# Side-chain preferences of a minibinder against an ester cyclase

The target was an ester cyclase from an unclassified member of the Acidobacteriota, possibly a single domain of the protein. The binder was a helical minibinder of 74 residues. All structures and effects described here were computed, and none rests on a binding measurement.

Target sequence: MSEANKRTIRFVREQAMRRGMLDKLDGLYTDDYVYHGIPMLGDLRGPTAFKELARGFIDAVSEFQETVEDQIAEGDKVATRISGRGKHTGTLMGAAPTGEVLKWSAIGITRFVNGRIAEEWVEFDGLSLLQLLGVVPHMT

Starting binder sequence: MSKALMYAMSLSILVRSNVDPADIVAAARRLARDLDDEEADELIRLLRQANRENPGSGFGEVFEQLIREVERQL

Predicted starting complex, target first:
Amino acid sequence: MSEANKRTIRFVREQAMRRGMLDKLDGLYTDDYVYHGIPMLGDLRGPTAFKELARGFIDAVSEFQETVEDQIAEGDKVATRISGRGKHTGTLMGAAPTGEVLKWSAIGITRFVNGRIAEEWVEFDGLSLLQLLGVVPHMT
Amino acid sequence: MSKALMYAMSLSILVRSNVDPADIVAAARRLARDLDDEEADELIRLLRQANRENPGSGFGEVFEQLIREVERQL
Repeated sequence: MSEANKRTIRFVREQAMRRGMLDKLDGLYTDDYVYHGIPMLGDLRGPTAFKELARGFIDAVSEFQETVEDQIAEGDKVATRISGRGKHTGTLMGAAPTGEVLKWSAIGITRFVNGRIAEEWVEFDGLSLLQLLGVVPHMT
Repeated sequence: MSKALMYAMSLSILVRSNVDPADIVAAARRLARDLDDEEADELIRLLRQANRENPGSGFGEVFEQLIREVERQL
């Protein structure tokens, strides 16, 4: 169970979260999926809403790719640390394309029900991203 | 993903990160200029939601300032 759940997340992050590949998410999530990764704005509910969020980021970043760096599992939960990169080629977070290479990392916890992704909590350094994109000045 | 949601995410990240309110308001002003009236209305609704979802956070006044700045564009 835990090893299969780890493999599902690795597939999602490394294979499905790529330009033109989001249909590979289909069937991996429960219908009542909840995503807790948007600061202060409450939850996203359902796989369709999550897929559209992911599409917004992937379409703004050419050669978008993520790598699973580490995974720890206990019970019905998997913690996953990822790194990602790509080129800023579309509008992202209010910033017009810069052509720069973007790099990011995140940690998330994924809860599974019968091998499907049911709930996720994600944290990432959004401030550094917005500073890199020029949405806000650096705090130097 | 709608422009309004994307911009609400940017502003909410800045608020949560405790960025200087003047810089957040300046960012909101720039982002709102890129929105049509329907998108601006949606952004206002999202900012009000963020304020309601986070009672006692200490960010209520900042969210109110952001809402007023977006409303100014309408």

The site on the target was largely nonpolar. It comprised the loop from I38 to G42, a helical face bearing L53 and F57, the L92–G94 loop, and a stretch running from the acidic E123 through helical L127 and L130 to the V135–M139 tail. Binder helix 1 lay across the site, flanked by helices 2 to 4. Each variant was compared with its parent, the best design at that point. Mutations always refer to the binder.

## The M40 loop and helix 1

Against the target, the Q49M/N54R variant was predicted to perform worse than the parent. Binder Q49, in helix 3, and N54, in the following loop, had hydrogen-bonded to the backbone of target L41 and M40, respectively. Their replacements packed on those residues without bonding, which suggested that this loop needed polar partners as well as nonpolar cover.

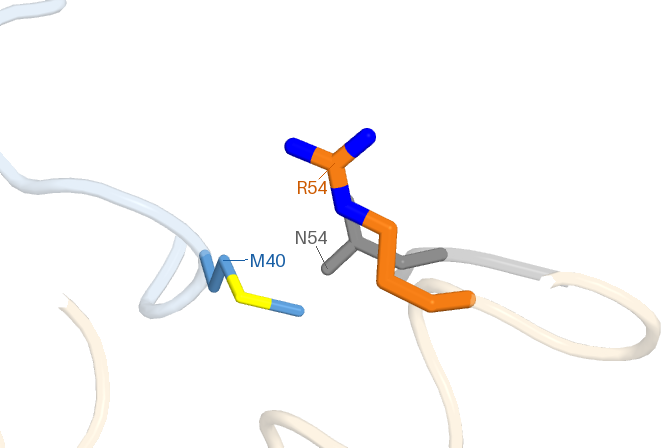
N54R beside target M40, with the old side chain in gray, the new one in orange and target residues in blue. Throughout, dashed lines are the polar contacts of just the one model drawn; the description keeps to bonds found in a majority of the models.

If M9I/L14Y were introduced into helix 1, predicted binding would be severely compromised. Binder M9 had reached target I38, L53 and F57, whereas the shorter, branched isoleucine retained only I38. Binder Y14 bonded to the backbone of target V135, but the bond from binder R30 to that residue disappeared. Either mutation could have been responsible.

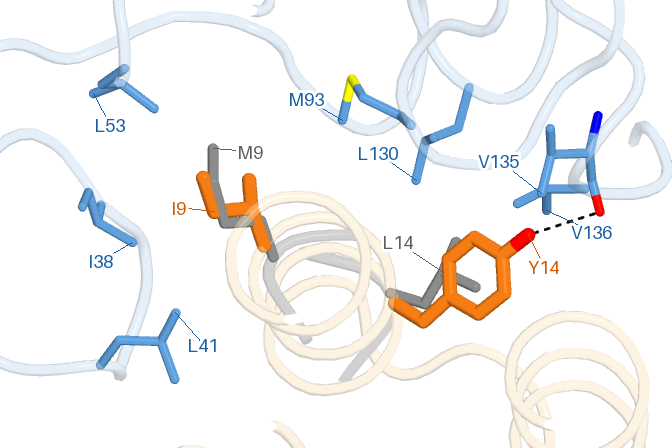
M9I and L14Y among target I38, L53, L130, V135 and V136.

The expectation for L14S/A50L was much weaker binding. Serine barely reached target L130 and V136, which binder L14 had covered. In helix 3, binder L50 extended to target L41, while binder A8 lost that contact. Lost nonpolar cover and crowding at the loop were both plausible causes.

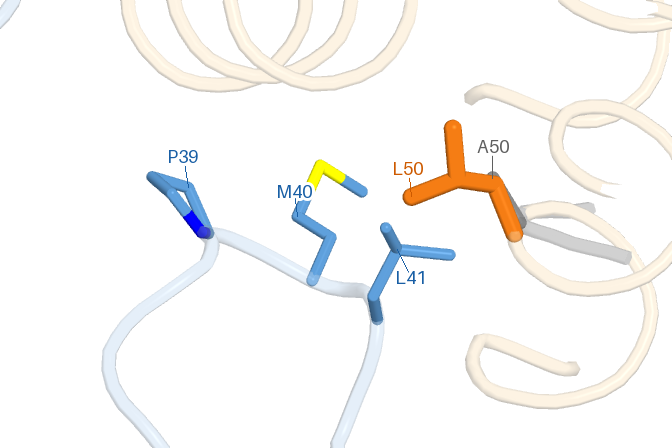
A50L beside target P39, M40 and L41.

M1N/R30K/F59M was predicted to fare worse than the parent. The binder's N-terminal residue left target L53 and F57, its helix 2 lysine failed to reproduce the arginine's bond to target V135, and its helix 4 methionine made no steady contact with target M40. The individual costs could not be separated.

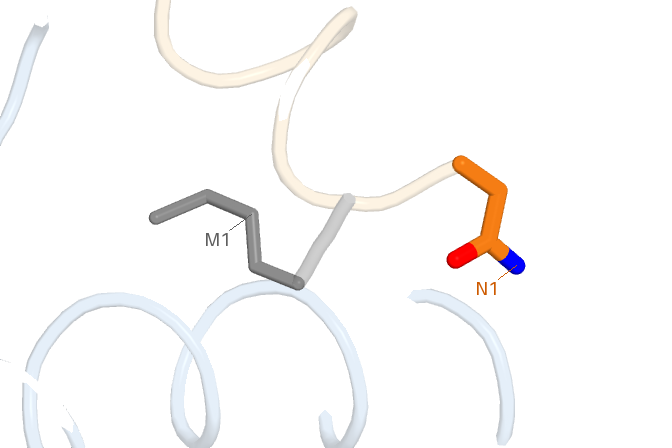
M1N, with the old binder laid onto the new pose and no target residue close enough to be drawn.

With I13R alone, modelled binding was compromised. The helix 1 arginine kept the isoleucine's contacts with target P39, G126 and L130 and added a backbone hydrogen bond to target F124, but binder M9 lost target F57. The new bond apparently did not repay placing a long, charged side chain in nonpolar surroundings.

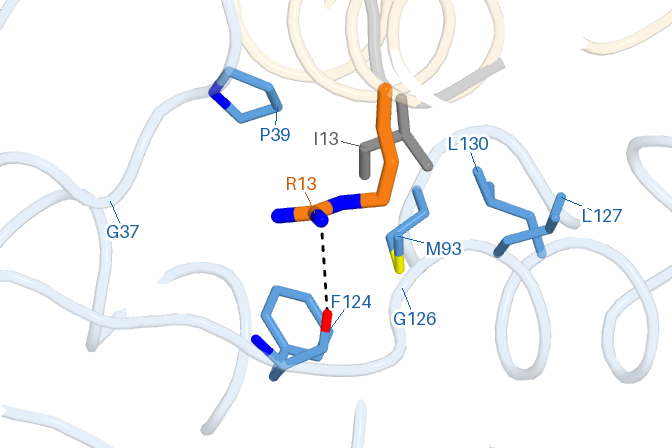
I13R among target P39, F124, G126 and L130.

V15M, also in helix 1, was expected to weaken binding. Valine had packed on target M40, which the longer methionine only grazed. Binder R16 also lost M40, and binder Q49 its bond to target L41, suggesting that a compact side chain helped seat the whole loop.

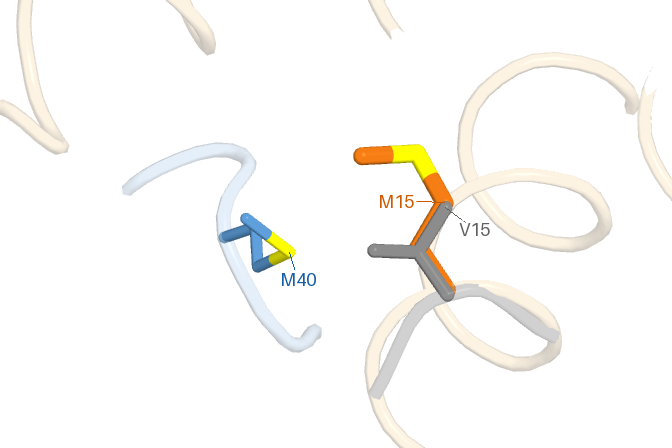
V15M beside target M40.

## Helix 2 and the central helix

The L31F variant was predicted to outperform the parent, and it became the new parent. In helix 2, phenylalanine kept the leucine's contact with target G94 and also reached target V135. The broader ring probably bridged the two loops more fully, although binder Y7 lost contact with target M93.

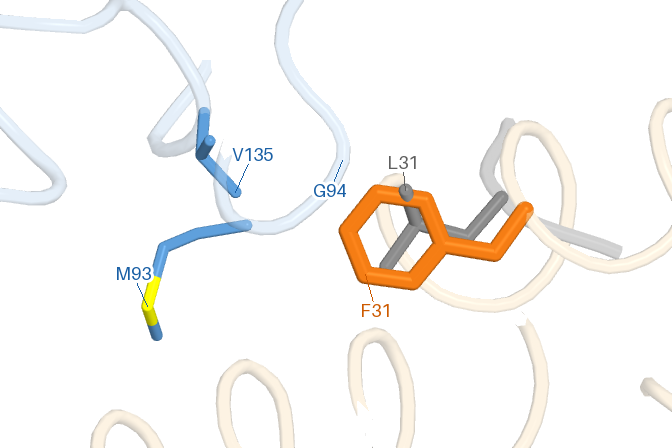
L31F beside target M93, G94 and V135.

Were M1N/M9K/R16K made, predicted binding would suffer. Binder residues 1 and 9 both lost target L53 and F57, with K9 lying against target I38 and F124. Binder K16 kept its positive charge but not the salt bridge to target E123, perhaps because lysine lacks the reach and broad bonding group of arginine.

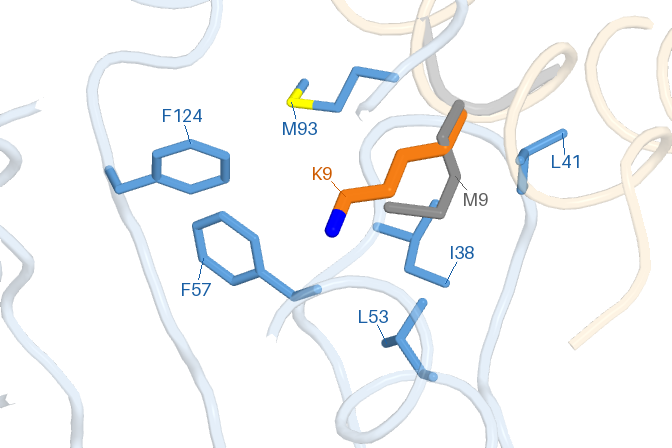
M9K among target I38, L53, F57 and F124.

The calculations suggested that R16M/A27L/E53D weakened binding. Binder M16 still packed on target P39 and M40 but, being uncharged, could not pair with target E123. Binder L27, in helix 2, settled against target V135, while D53, in helix 3, made no steady contact. The missing salt bridge was a likely contributor, though it was not isolated.

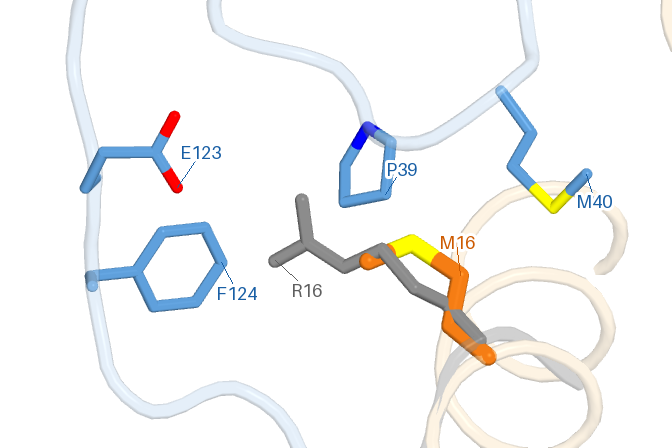
R16M beside target P39, M40 and E123.

A8V/V19E was predicted to perform on par with the parent, which was retained. Binder V8, in helix 1, gave up the alanine's contact with target L41, and E19, in the next loop, remained peripheral near target L127. Binder M1 lost target L53 and F57, and R30 lost its hydrogen bond, but new packing by binder L5 and M6 may have compensated.

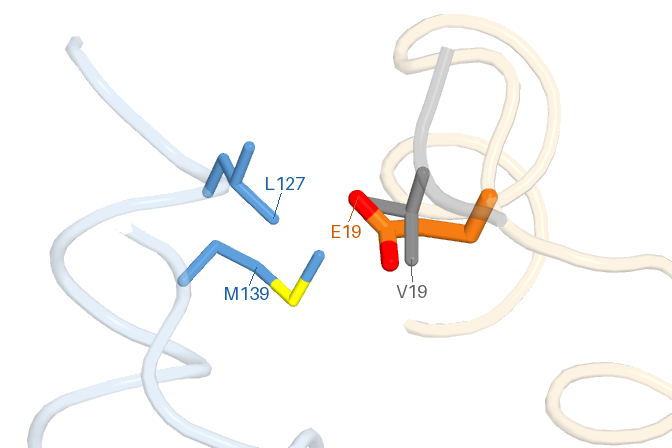
V19E near target L127 and M139.

## The target's tail and the margins of the site

With D23L/E53L in place, modelled binding improved, and both mutations were carried forward. In helix 2, binder L23 kept the aspartate's contact with target P137 and added M139. In helix 3, binder L53 packed on target L41, where the glutamate had only brushed G42. Both exchanged an acid for a hydrocarbon beside nonpolar surface, a plausible source of their joint benefit.

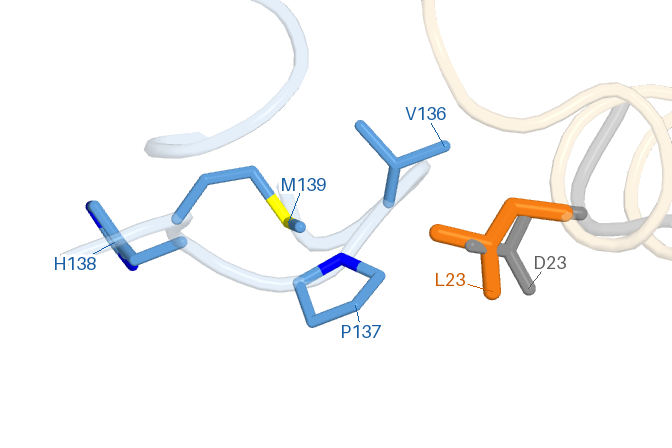
D23L beside target P137 and M139.

A22E/Q49K was expected to leave binding essentially unchanged and was not kept. Binder position 22, in helix 2, made no steady contact in either form. Binder K49 preserved the bond to the backbone of target L41, as methionine had not, implying that different hydrogen-bond donors could serve there.

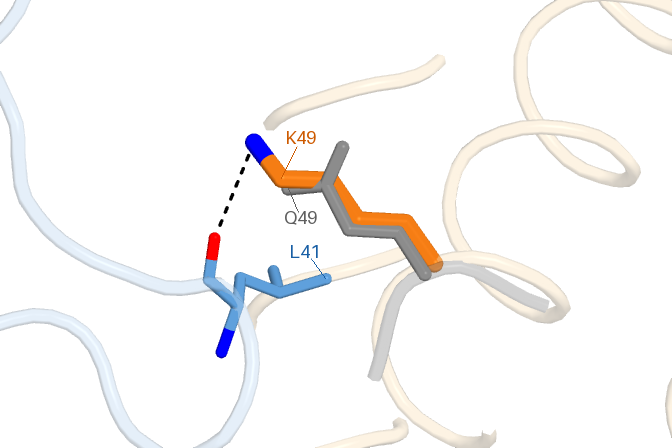
Q49K beside target L41.

The L5V/F59L variant was predicted to match the parent, which remained in place. Binder residue 5, in helix 1, lost a marginal contact with target L41, while L59 packed on target M40, which the phenylalanine by then barely reached. These small changes either cancelled or mattered little.

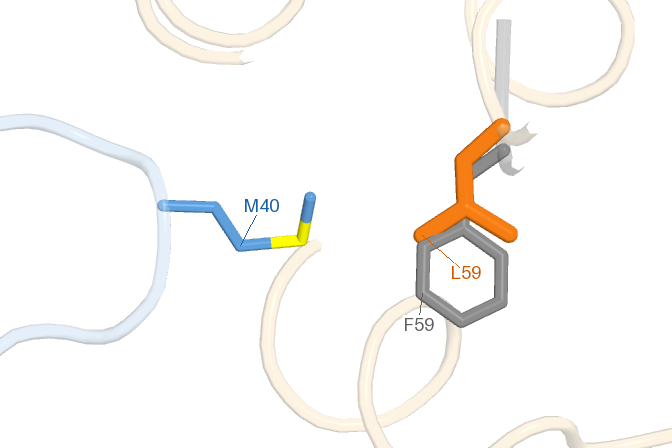
F59L beside target M40.

If Y7N/A22E/F59H were introduced, predicted binding would improve, and this variant became the parent. In helix 1, binder N7 only grazed target G94, on which the tyrosine had packed. Binder E22 stayed clear of the target, and H59 remained marginal at target M40. The contacts did not explain the gain.

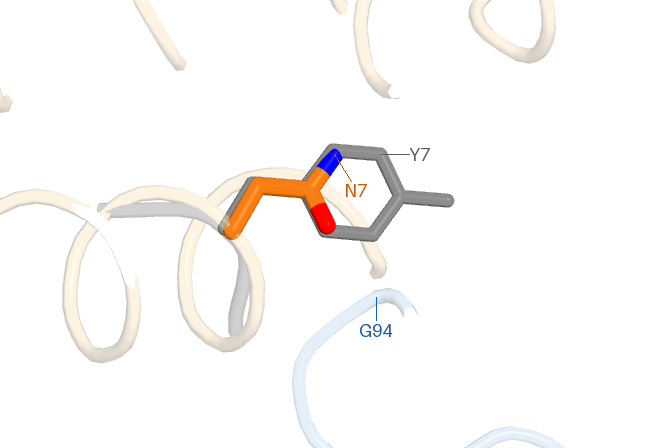
Y7N beside target G94.

## Helix 1 and its neighbours

The prediction for R16I/S17Y/A27G was a large loss of binding. Binder I16 forfeited the salt bridge to target E123, and the bulky Y17 packed only on target L127, as serine had. Binder G27 lost a faint contact with target V135 and may have destabilised helix 2. Binder I13 and V15 also lost target P39 and M40, respectively, suggesting a wider disturbance.

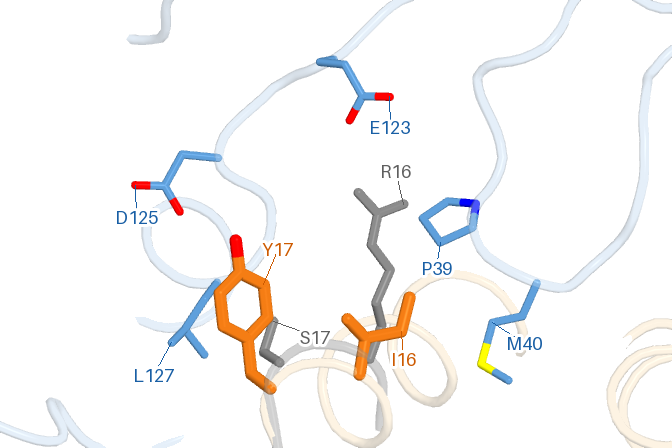
R16I and S17Y near target P39, M40, E123 and L127.

S17N was predicted to perform much like the parent and was not adopted. Asparagine packed on target L127 as serine had, so this helix 1 position appeared to tolerate a modestly larger polar residue.

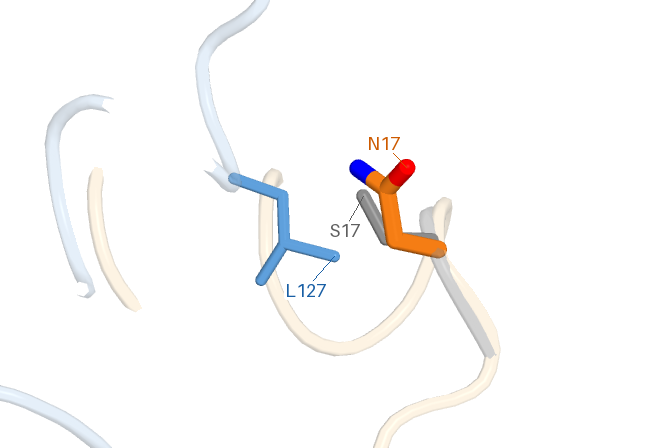
S17N beside target L127.

With S12D/S17N/Q49K, modelled binding was compromised. Binder N17 and K49 kept their predecessors' contacts and had appeared in neutral variants, which pointed tentatively to S12D. This helix 1 aspartate packed on target I38 and M40 and bonded to the M40 backbone, where serine had barely made contact. However, binder M1 and M9 lost target L53, and binder I13 lost target P39. Burying an acid may have cost more than the bond returned.

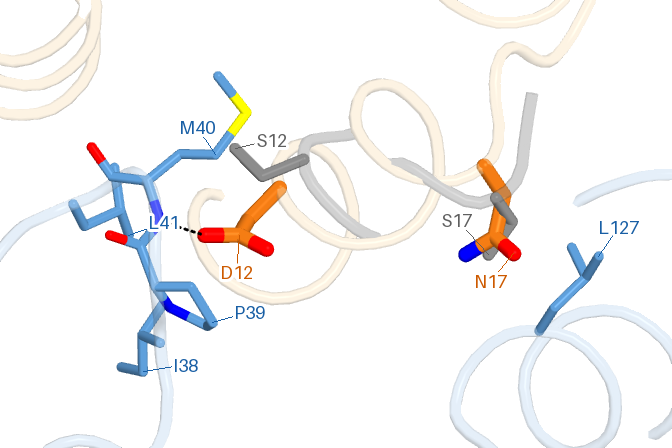
S12D and S17N near target I38, M40 and L127.

I24V was expected to have little effect on binding, and the parent was retained. Neither side chain at this helix 2 position made steady contact with the target, consistent with the indifference to losing a methyl group.

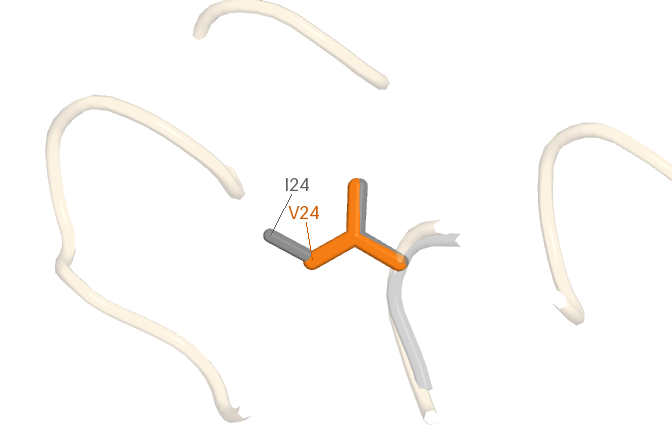
I24V, with no target residue close enough to be drawn.

S10P/L23M/A50I was predicted to perform far worse than the parent. Binder P10 lost the serine's hydrogen bond to the backbone of target M93, and proline probably strained helix 1. Binder M23 kept the leucine's contacts. Binder I50 reached target L41 while binder A8 lost it, as with A50L, so crowding may also have contributed.

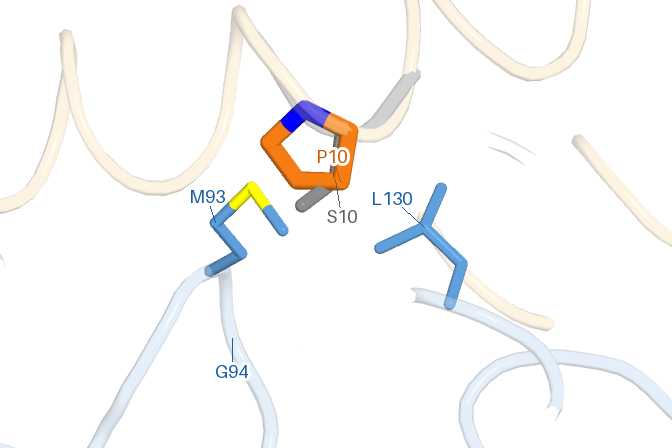
S10P beside target M93, G94 and L130.

## The interface as a whole

The best design combined Y7N/A22E/D23L/L31F/E53L/F59H. It was predicted to bind far better than the starting design, with a confidently modelled interface.

Final binder sequence: MSKALMNAMSLSILVRSNVDPELIVAAARRFARDLDDEEADELIRLLRQANRLNPGSGHGEVFEQLIREVERQL

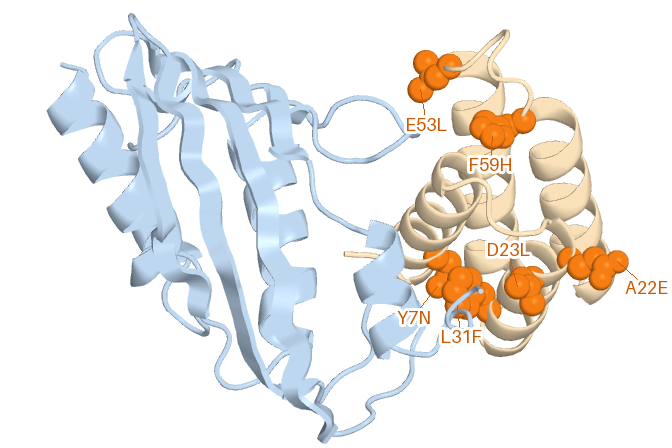
The final complex, with the target in pale blue, the binder in pale orange and side chains that differ from the start as orange spheres.

The predictions favored a nonpolar face on binder helix 1: M9 reaching target I38, L53 and F57, I13 and L14 covering target L130, and a compact V15 against target M40. Around it, they favored an aromatic ring at binder position 31, between target G94 and V135, and leucines at binder positions 23 and 53, against the target's tail and L41. The best design also held its polar anchors, with binder R16 paired to target E123, and binder S10, R30, Q49 and N54 bonded to the backbone of target M93, V135, L41 and M40, respectively.

The predictions disfavored arginine at binder position 13 and methionine at 15, each tested alone. On the weaker evidence of combined mutations, they also argued against replacing binder M9, L14 or R16, enlarging A50, or placing an acid at 12 or proline at 10. A new hydrogen bond was not favored where it came at the expense of existing packing.